Target, Mini-circle protein (the sequence may be one domain of it): MTATTTTPRTAPEAPDAPSAPDSRGALDAERTDLLAALATARAALTGTVRGLDDEQAGRRPTVSALCPGGLVKHVASMEETWLRFVVQGPSAMSFDLPDGVTWSDLKAGTAREIPQWAIDHQSDFRMRPGETLAGILERYEEVAARSEQVIASVPDLSATQPLPDAPWSEPGAVLSVRGVLMHVITETAQHAGHADILRETLDGRTST
Starting nanobody, numbered sequentially from its first residue: EVQLVESGGGLVQAGGSLRLSCVASGITIAGNLMAWYRQPPGNERDWVATIFRRFTFYADSVKGRFTVSRDNAKNTLYLQMNSLEPEDTATYYCWDLDWEIWGQGTLVTVSS

The two are predicted to dock like this:
């Protein structure tokens, strides 16, 4: 004979009012996971440059023009620009063209002048005279802190912004906040891998 | 050793054609912003053409006559020059922006 004890089972999905949907001051699981993945990718990248001096950070030890300090500098700029895009939309990514040049001209290979942004973009992968690795890392920390504030404050990770009108984008293409974060994580991790190979070539160390 | 080496220059009659080559050693040029410049005798170096990814750009003086291209497998930048004119006479230089290096140049002389 079994004694029957009446234990309330898990409250039947009793119609408690759903939790207030306000998560402005608290992160949901998705934002927590995405920010953790981004922080992990950033740490992988910055770990590759630990212990380098400025001269080493500017070296290009492979056949590629990449250098360790330039990769950190580029990734910091890339993250900053994409998180600005989350807030402002395509105006955060200005692609000025020279007078008399159209995107059709660029696609057709008939443009008469190099856009300054292309020159600037390729130059962004170098350490310039007077830049220091410490300064680049400090800026990256500031960018990271701002990114976390932006992601904590956006109402909806599914919200989209139109991508800039550019030859590498389909007309009318959009990208969500979630999509931006996934892109930033992916690019940061990819460049962490590049930086690992650069570091190994410089002094035999690898990240992990 | 990291270097760019131009070749293919020479003497050619007006209206003729030449193809210049710029072979890179010790670096990869895939994806780099690269350009051709030229220096006419006694003058400053002038921009001629640029390639960046699949995009190409040309100075007005050569548009429609010159074509820049790149063969990543051969690590080589090309300049196809057609309908050459005496004012195209110059030493032609290859430039890689990503590495900030110049080649040594190849002389093109266009005679009337």
């Amino acid at each position: 004979m079994t004694a029957t004890t009446t234990t309330p089972r898990t409250a039947p999905e009793a119609p408690d009012a759903p939790s207030a949907p306000d998560s402005r001051g608290a992160l949901d699981a998705e934002r927590t996971d995405l920010l953790a993945a981004l922080a992990t990718a950033r740490a992988a990248l910055t770990g590759t440059v630990r212990g380098l001096d400025d001269e080493q950070a500017g070296r290009r030890p492979t056949v590629s023009a990449l250098c360790p300090g330039g990769l950190v500098k580029h990734v910091a700029s890339m993250e900053e620009t994409w998180l600005r895009f989350v807030v402002q939309g395509p105006s955060a990514m200005s692609f000025d063209l020279p007078d008399g040049v159209t995107w059709s001209d660029l696609k057709a290979g008939t443009a008469r002048e190099i856009p300054q942004w292309a020159i600037d973009h390729q130059s962004d992968f170098r350490m310039r005279p007077g830049e220091t690795l410490a300064g680049i890392l400090e800026r990256y920390e500031e960018v990271a802190a701002r990114s976390e504030q932006v992601i904590a404050s956006v109402p909806d990770l599914s919200a989209t912004q139109p991508l800039p009108d550019a030859p590498w984008s389909e007309p009318g293409a959009v990208l969500s906040v979630r999509g931006v974060l996934m892109h930033v994580i992916t690019e940061t991790a990819q460049h962490a891998g590049h930086a690992d190979i650069l570091r190994e070539t410089l002094d035999g160390r690898t990240s992990t | 050793e990291v270097q760019l080496v131009e070749s293919g220059g020479g003497l050619v009659q007006a209206g003729g054609s030449l193809r210049l080559s710029c072979v890179a050693s010790g670096i990869t040029i895939a994806g780099n912003l690269m350009a051709w410049y030229r220096q006419p005798p006694g003058n400053e170096r002038d921009w001629v053409a640029t390639i960046f990814r699949r995009f190409t750009f040309y100075a007005d003086s050569v548009k429609g006559r010159f074509t820049v291209s790149r063969d990543n497998a051969k690590n080589t930048l090309y300049l196809q020059m057609n309908s050459l004119e005496p004012e195209d006479t110059a030493t032609y230089y290859c430039w890689d922006l990503d590495w900030e290096i110049w080649g040594q140049g190849t002389l093109v002389t266009v005679s009337s």
Every structure and every verdict on binding below was computed by structure prediction; none of it was measured.

### Candidate 1: p.Ile27Ala + p.Gly31Ala

This pair of CDR1 substitutions was predicted to leave affinity about where it was, so the starting design stayed the template. Binder residue 27 only grazed the target's Val63, as isoleucine and as alanine alike. At position 31, glycine had touched the target's Gln122 lightly, while alanine's backbone formed a hydrogen bond to it. Trimming a side chain that makes so little contact probably costs little, and the new backbone bond brought no visible gain.

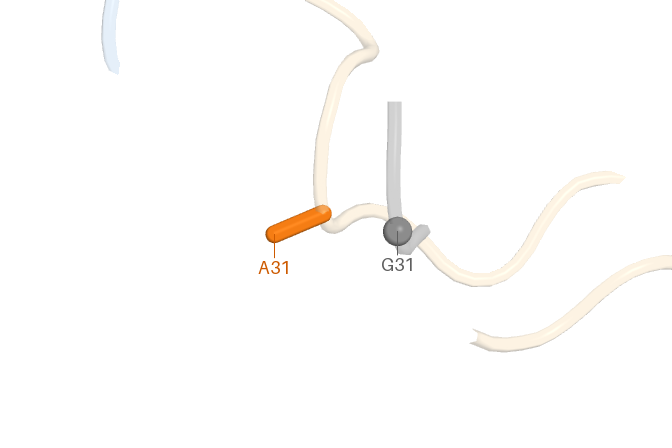
Close-up of p.Gly31Ala, with the old side chain in gray and the new one in orange; target residues are blue in these views, but none is close enough to be drawn here. Each close-up shows one of several predicted models, with close polar atoms joined by dashes; the description keeps to bonds found in a majority of the models.

### Candidate 2: p.Thr28Glu

The next substitution, also in CDR1, was expected to reduce affinity severely, and the template was kept. Thr28 paired backbone to backbone with the target's Val63 and rested its side chain against Val63 and Ser64. With glutamate there, the model could not place the binder with confidence, so there are no new contacts to read. A likely reason is that a larger, charged side chain suits a spot beside nonpolar Val63 poorly.

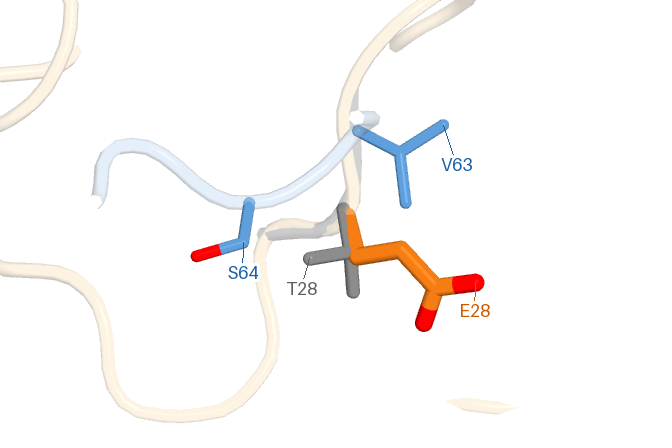
Close-up of p.Thr28Glu, the variant laid onto the earlier design's pose, with target residues Val63 and Ser64.

### Candidate 3: p.Arg53Ile + p.Leu97Tyr + p.Trp99Tyr + p.Glu100Asp

One CDR2 and three CDR3 substitutions together scored far below the template, which stood. In the template, Arg53 lightly touched the target's His121 and Gln122. Leu97 sat against Ile119 and gave a backbone hydrogen bond to Arg126, Trp99 lay over Arg60, Ser64 and Ala65, and Glu100 formed a salt bridge with Arg126. No trustworthy placement came back for the variant. Four changes at once leave the blame unassigned, even for p.Glu100Asp, which kept the negative charge on a shorter side chain.

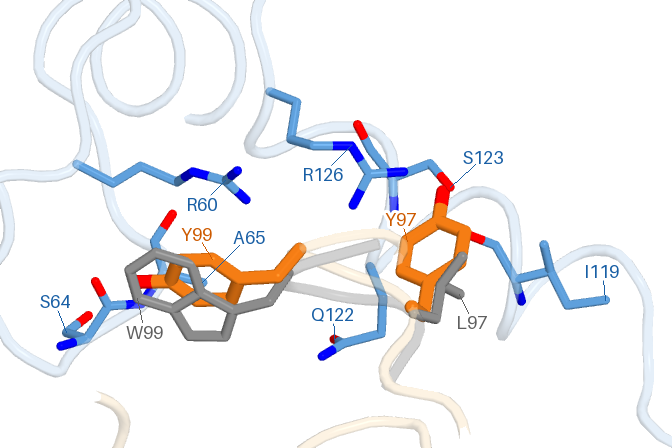
Close-up of p.Leu97Tyr and p.Trp99Tyr, the variant laid onto the earlier design's pose, with target residues Arg60, Ser64, Ala65, Ile119, Gln122, Ser123 and Arg126.

### Candidate 4: p.Trp99Asn

On its own, this CDR3 substitution was predicted to impair binding drastically, and the template did not change. Trp99 covered the target's Arg60, Ser64 and Ala65 with a broad aromatic surface. Asparagine is small and polar, and the model lost confidence in how the binder docks. The inference is that asparagine offers too little surface to replace the tryptophan.

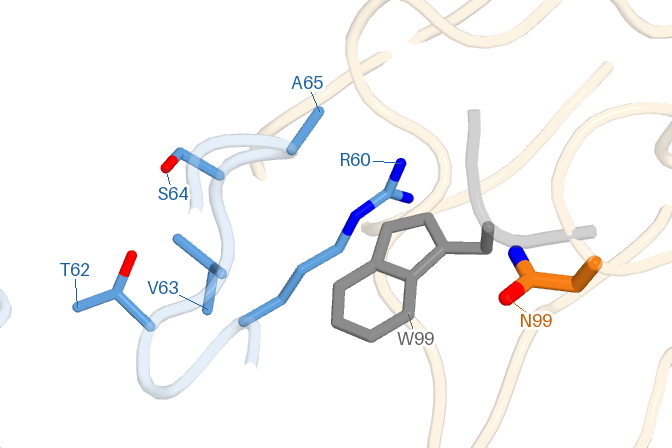
Close-up of p.Trp99Asn, with target residues Arg60, Thr62, Val63, Ser64 and Ala65.

### Candidate 5: p.Arg53Gly

Removing the CDR2 arginine's side chain was expected to weaken affinity greatly, so the template remained in place. That is more than the contacts explain: Arg53 made only light contact with the target's His121 and Gln122. The glycine variant gave no dependable interface to compare. Glycine removes both the charge and the reach of arginine, and either loss might matter.

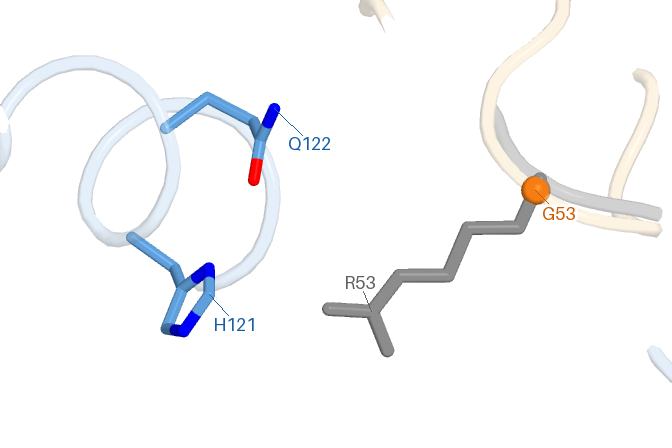
Close-up of p.Arg53Gly, the variant laid onto the earlier design's pose, with target residues His121 and Gln122.

### Candidate 6: p.Ala59Phe

This single substitution near the end of CDR2 was predicted to improve binding, and it became the new template. Ala59 had no lasting contact with the target, whereas Phe59 lay against the target's Arg112. Elsewhere, Trp47 gained contact with Ala111 and Phe52 with His121. Phe57 exchanged Ala111 for Trp117, and Glu100 lost its packing against Arg126. The plainest reading is that a large aromatic side chain put unused surface to work.

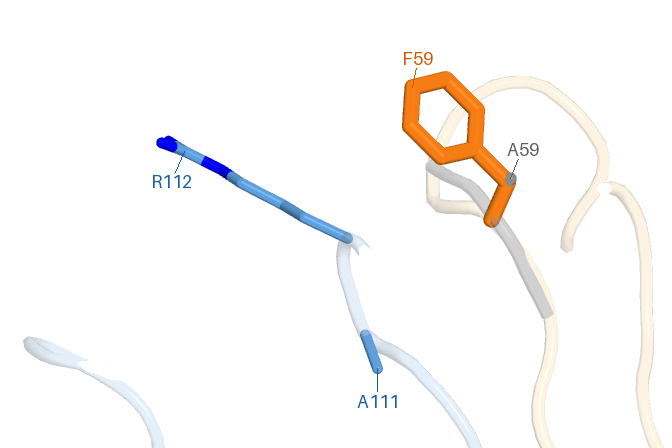
Close-up of p.Ala59Phe, the old binder laid onto the new pose, with target residues Ala111 and Arg112.

### Candidate 7: p.Leu97Tyr + p.Asp98Glu

These neighboring CDR3 substitutions scored far below the Phe59 template, which carried on. Leu97 sat on the target's Ile119, and its backbone bonded to Arg126. Asp98 made backbone hydrogen bonds to Arg60 and Arg126 and another hydrogen bond to Gln122. The variant's placement was too uncertain to show which of these survived. Glutamate keeps aspartate's charge but is longer, so charge alone may not be enough here, though the tyrosine could equally be at fault.

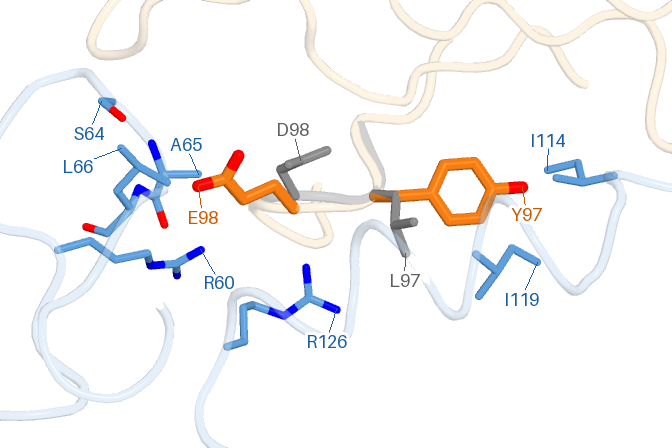
Close-up of p.Leu97Tyr and p.Asp98Glu, the variant laid onto the earlier design's pose, with target residues Arg60, Ser64, Ala65, Leu66, Ile114, Ile119 and Arg126.

### Candidate 8: p.Leu33Ala + p.Thr56Leu

A CDR1 and a CDR2 substitution made together were expected to reduce affinity by a wide margin, leaving the template as it was. Leu33 filled space against the target's Ala118, Ile119 and Gln122, while Thr56 merely brushed Gly109. No reliable interface was predicted for the pair. Loss of nonpolar bulk at position 33 is a plausible cause, but p.Thr56Leu was never tested apart from it.

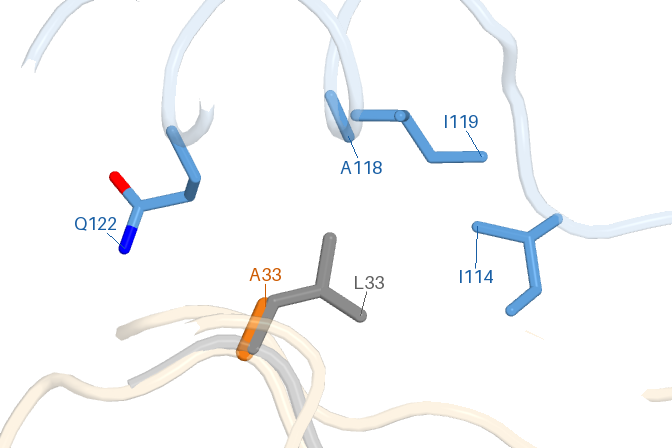
Close-up of p.Leu33Ala, the variant laid onto the earlier design's pose, with target residues Ile114, Ala118, Ile119 and Gln122.

### Candidate 9: p.Arg53Asn

Asparagine in place of the CDR2 arginine was predicted to impair binding heavily, and the template held. In the Phe59 template, Arg53 hydrogen-bonded to the target's His121; Asn53 kept no stable contact with the target. Losses spread to neighbors: Leu33 left Ala118, Phe52 left His121, and Phe57 left Trp117. Asparagine is polar but shorter and uncharged, so it probably could not stand in for arginine.

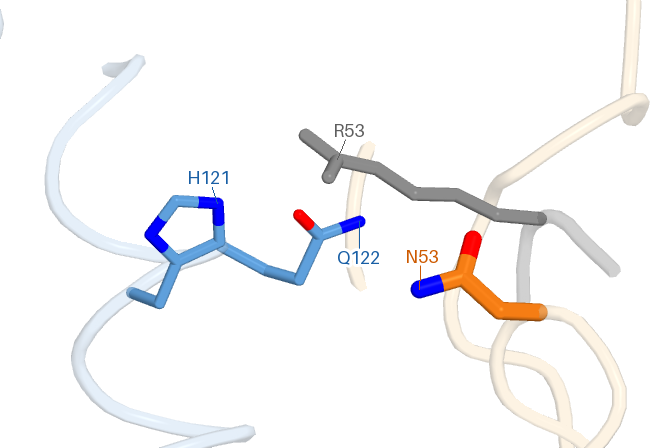
Close-up of p.Arg53Asn, with target residues His121 and Gln122.

### Candidate 10: p.Leu33Met

This conservative-looking CDR1 substitution scored far below the template, which was retained. Leu33 nestled against the target's Ala118, Ile119 and Gln122. Methionine is also nonpolar, yet the model found no placement it could trust. Shape may matter here as well as greasiness, since methionine is longer and unbranched, but the contacts do not settle it.

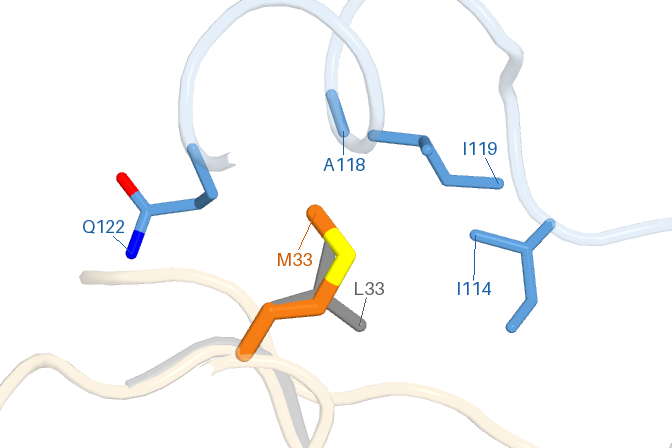
Close-up of p.Leu33Met, the variant laid onto the earlier design's pose, with target residues Ile114, Ala118, Ile119 and Gln122.

### Candidate 11: p.Ile27Leu

Swapping one nonpolar CDR1 side chain for another was expected to make no real difference to affinity, so the template stayed. Both Ile27 and Leu27 just skimmed the target's Val63. Glu100 regained packing against Arg126, while Thr28 lost its contact with Ser64. With residue 27 at the margin of the interface, its exact shape probably counts for little.

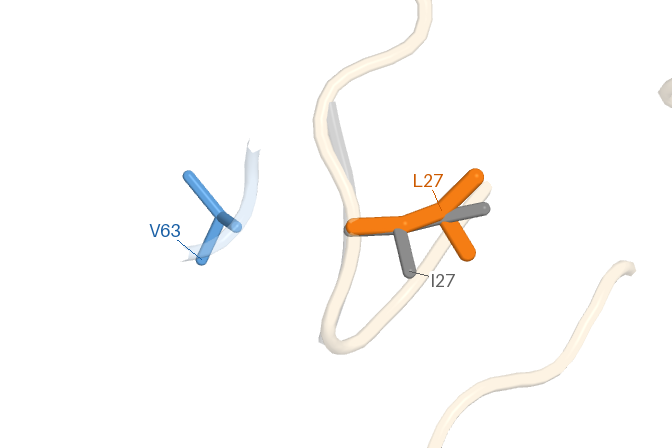
Close-up of p.Ile27Leu, with target residue Val63.

### Candidate 12: p.Thr28Ser + p.Tyr58Ser

This CDR1 and CDR2 pair scored above the template and replaced it. Ser28 kept the backbone pairing with the target's Val63 and the packing there, but gave up Ser64. Ser58 kept the backbone hydrogen bonds that Tyr58 had made with Gly109 and Ala111. Lys63 gained a hydrogen bond to Thr110, and Glu100 packed against Arg126. Both serines evidently tolerated the backbone pairing, but the contacts do not show which one helped.

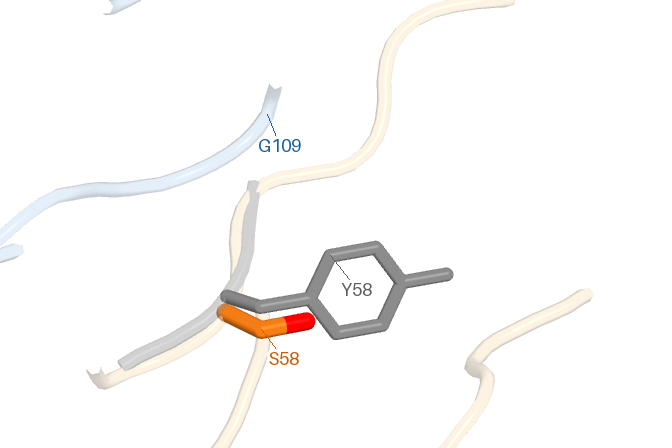
Close-up of p.Tyr58Ser, with target residue Gly109.

### Candidate 13: p.Gly31Phe + p.Phe52Ile + p.Phe55Tyr + p.Leu97Phe

Four substitutions across all three CDRs were together predicted to enhance affinity, and the result became the template. Phe31 kept the backbone hydrogen bond to the target's Gln122. Ile52 held Ala118 and Gln122 but dropped Trp117 and His121, and Tyr55 stayed against Pro167 and Trp168. Phe97 kept Ile119 and its backbone bond to Arg126, and added packing on Gln122 and Arg126. Asp98 also reached Ala65. The larger aromatic surface at position 97 is a reasonable suspect, but the gain belongs to the set.

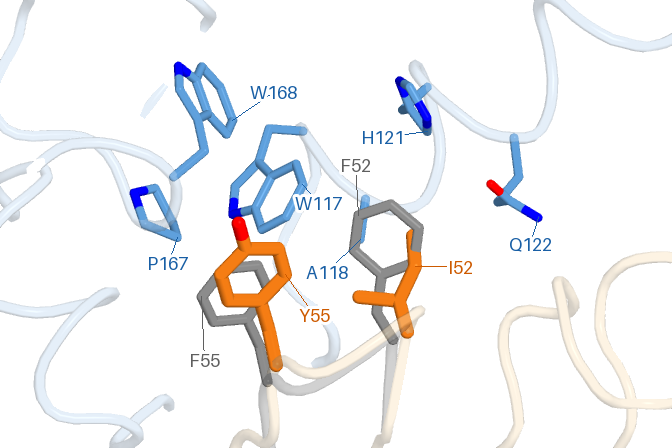
Close-up of p.Phe52Ile and p.Phe55Tyr, with target residues Trp117, Ala118, His121, Gln122, Pro167 and Trp168.

### Candidate 14: p.Tyr55Gly + p.Ser58Tyr

These two CDR2 substitutions were expected to cut affinity severely, and the template was unchanged. Tyr55 rested on the target's Pro167 and Trp168, and Ser58 paired through its backbone with Gly109 and Ala111. The variant produced no interface worth reading. Glycine has no side chain to cover Pro167 and Trp168, which may explain part of the drop; the share due to Tyr58 is unknown.

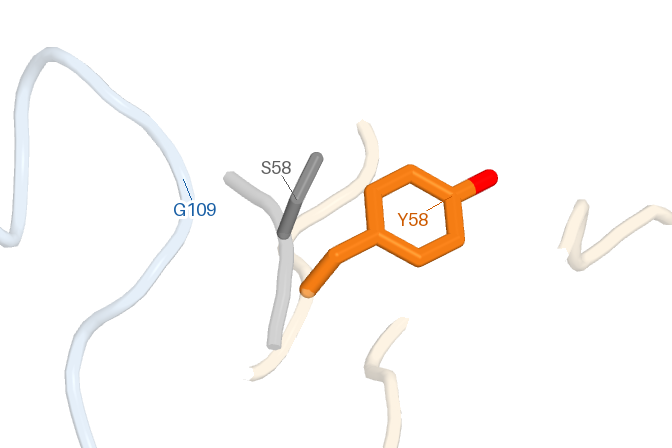
Close-up of p.Ser58Tyr, with target residue Gly109.

### Candidate 15: p.Glu100Lys

Reversing the charge at this CDR3 position was predicted to impair binding profoundly, so the template was not replaced. Glu100 packed on the target's Arg126 and formed a salt bridge with it. Lysine would bring a positive charge toward a positive residue, and repulsion is the likely problem. The model gave no firm placement for the variant.

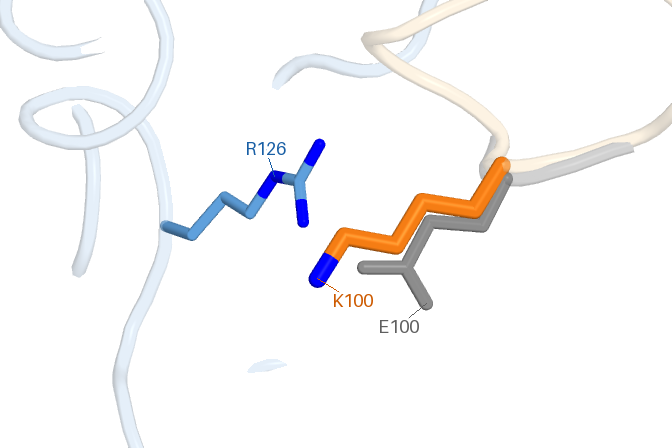
Close-up of p.Glu100Lys, the variant laid onto the earlier design's pose, with target residue Arg126.

### Candidate 16: p.Trp95Phe

This CDR3 substitution scored below the template, a plain loss rather than a collapse, and was not carried forward. Trp95 packed on the target's Ile114; Phe95 made no lasting contact. Phe97 moved onto Ile114 but lost Gln122 and Arg126, and Leu33 lost Ile114. Phenylalanine is aromatic but smaller, and was probably not large enough to fill tryptophan's role.

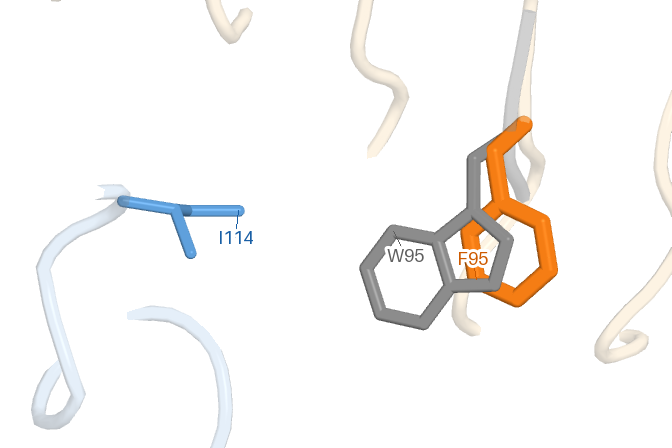
Close-up of p.Trp95Phe, with target residue Ile114.

### Candidate 17: p.Ser58Tyr + p.Phe59Ala

Undoing two earlier CDR2 substitutions together was expected to lower affinity dramatically, and the template survived. Tyr58 only skirted the target's Gly109 and Ala111, without Ser58's backbone hydrogen bonds, and Ala59 lost Phe59's packing on Arg112. Leu33 also lost Ile119, Tyr37 lost Ile114, and Trp47 lost Ala111. Less aromatic surface at position 59 probably contributed, though the pair cannot be split.

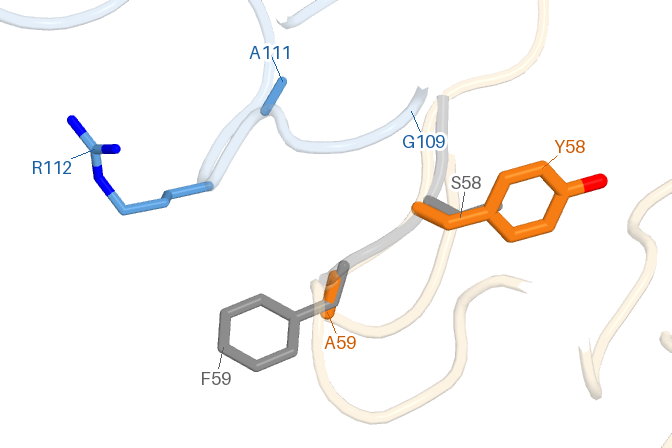
Close-up of p.Ser58Tyr and p.Phe59Ala, with target residues Gly109, Ala111 and Arg112.

### The design left standing

The overall best was candidate 13, which also carried the substitutions from candidates 6 and 12. It was predicted to bind far better than the starting design, with a confident interface.

Final design: EVQLVESGGGLVQAGGSLRLSCVASGISIAFNLMAWYRQPPGNERDWVATIIRRYTFSFDSVKGRFTVSRDNAKNTLYLQMNSLEPEDTATYYCWDFDWEIWGQGTLVTVSS

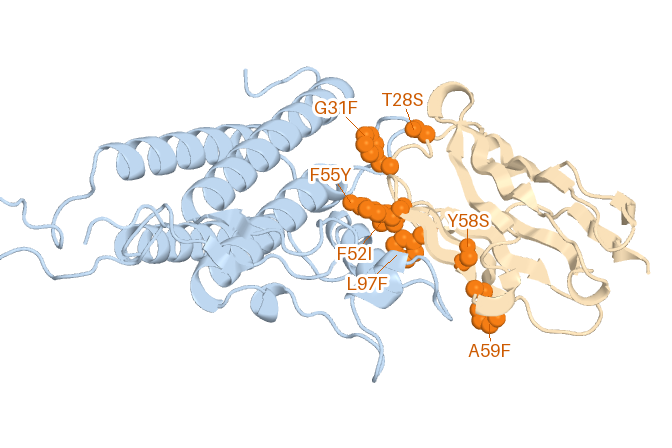
The whole final complex, with the target in pale blue, the binder in pale orange, and the side chains that differ from the start as orange spheres.

### What this target wants from a binder

The predictions favored a broad nonpolar and aromatic surface, bordered by a few well-placed polar and charged residues. Binder Leu33 sat at the center, against the target's Ile114, Ala118, Ile119 and Gln122; methionine alone failed there in the model, so leucine is the safe choice. Trp95 and Trp99 called for large aromatics: phenylalanine cost something at 95, and asparagine cost a great deal at 99.

At position 59, phenylalanine against the target's Arg112 was the one improvement isolated by a single substitution. Phenylalanine at 97 and tyrosine at 55 looked suitable too, but they arrived together with other changes. So did serine at 28 and 58, where keeping the backbone pairing with Val63, Gly109 and Ala111 seems a sensible aim.

For charge, the predictions favored glutamate at 100, facing the target's Arg126, and arginine at 53, near His121. Asp98 is best kept, although its only replacement was tested alongside another change. Position 27 tolerated variation and is a poor place to look for gains.

The things to avoid are a negative charge at 28, a positive one at 100, and small replacements for Arg53 or Trp99.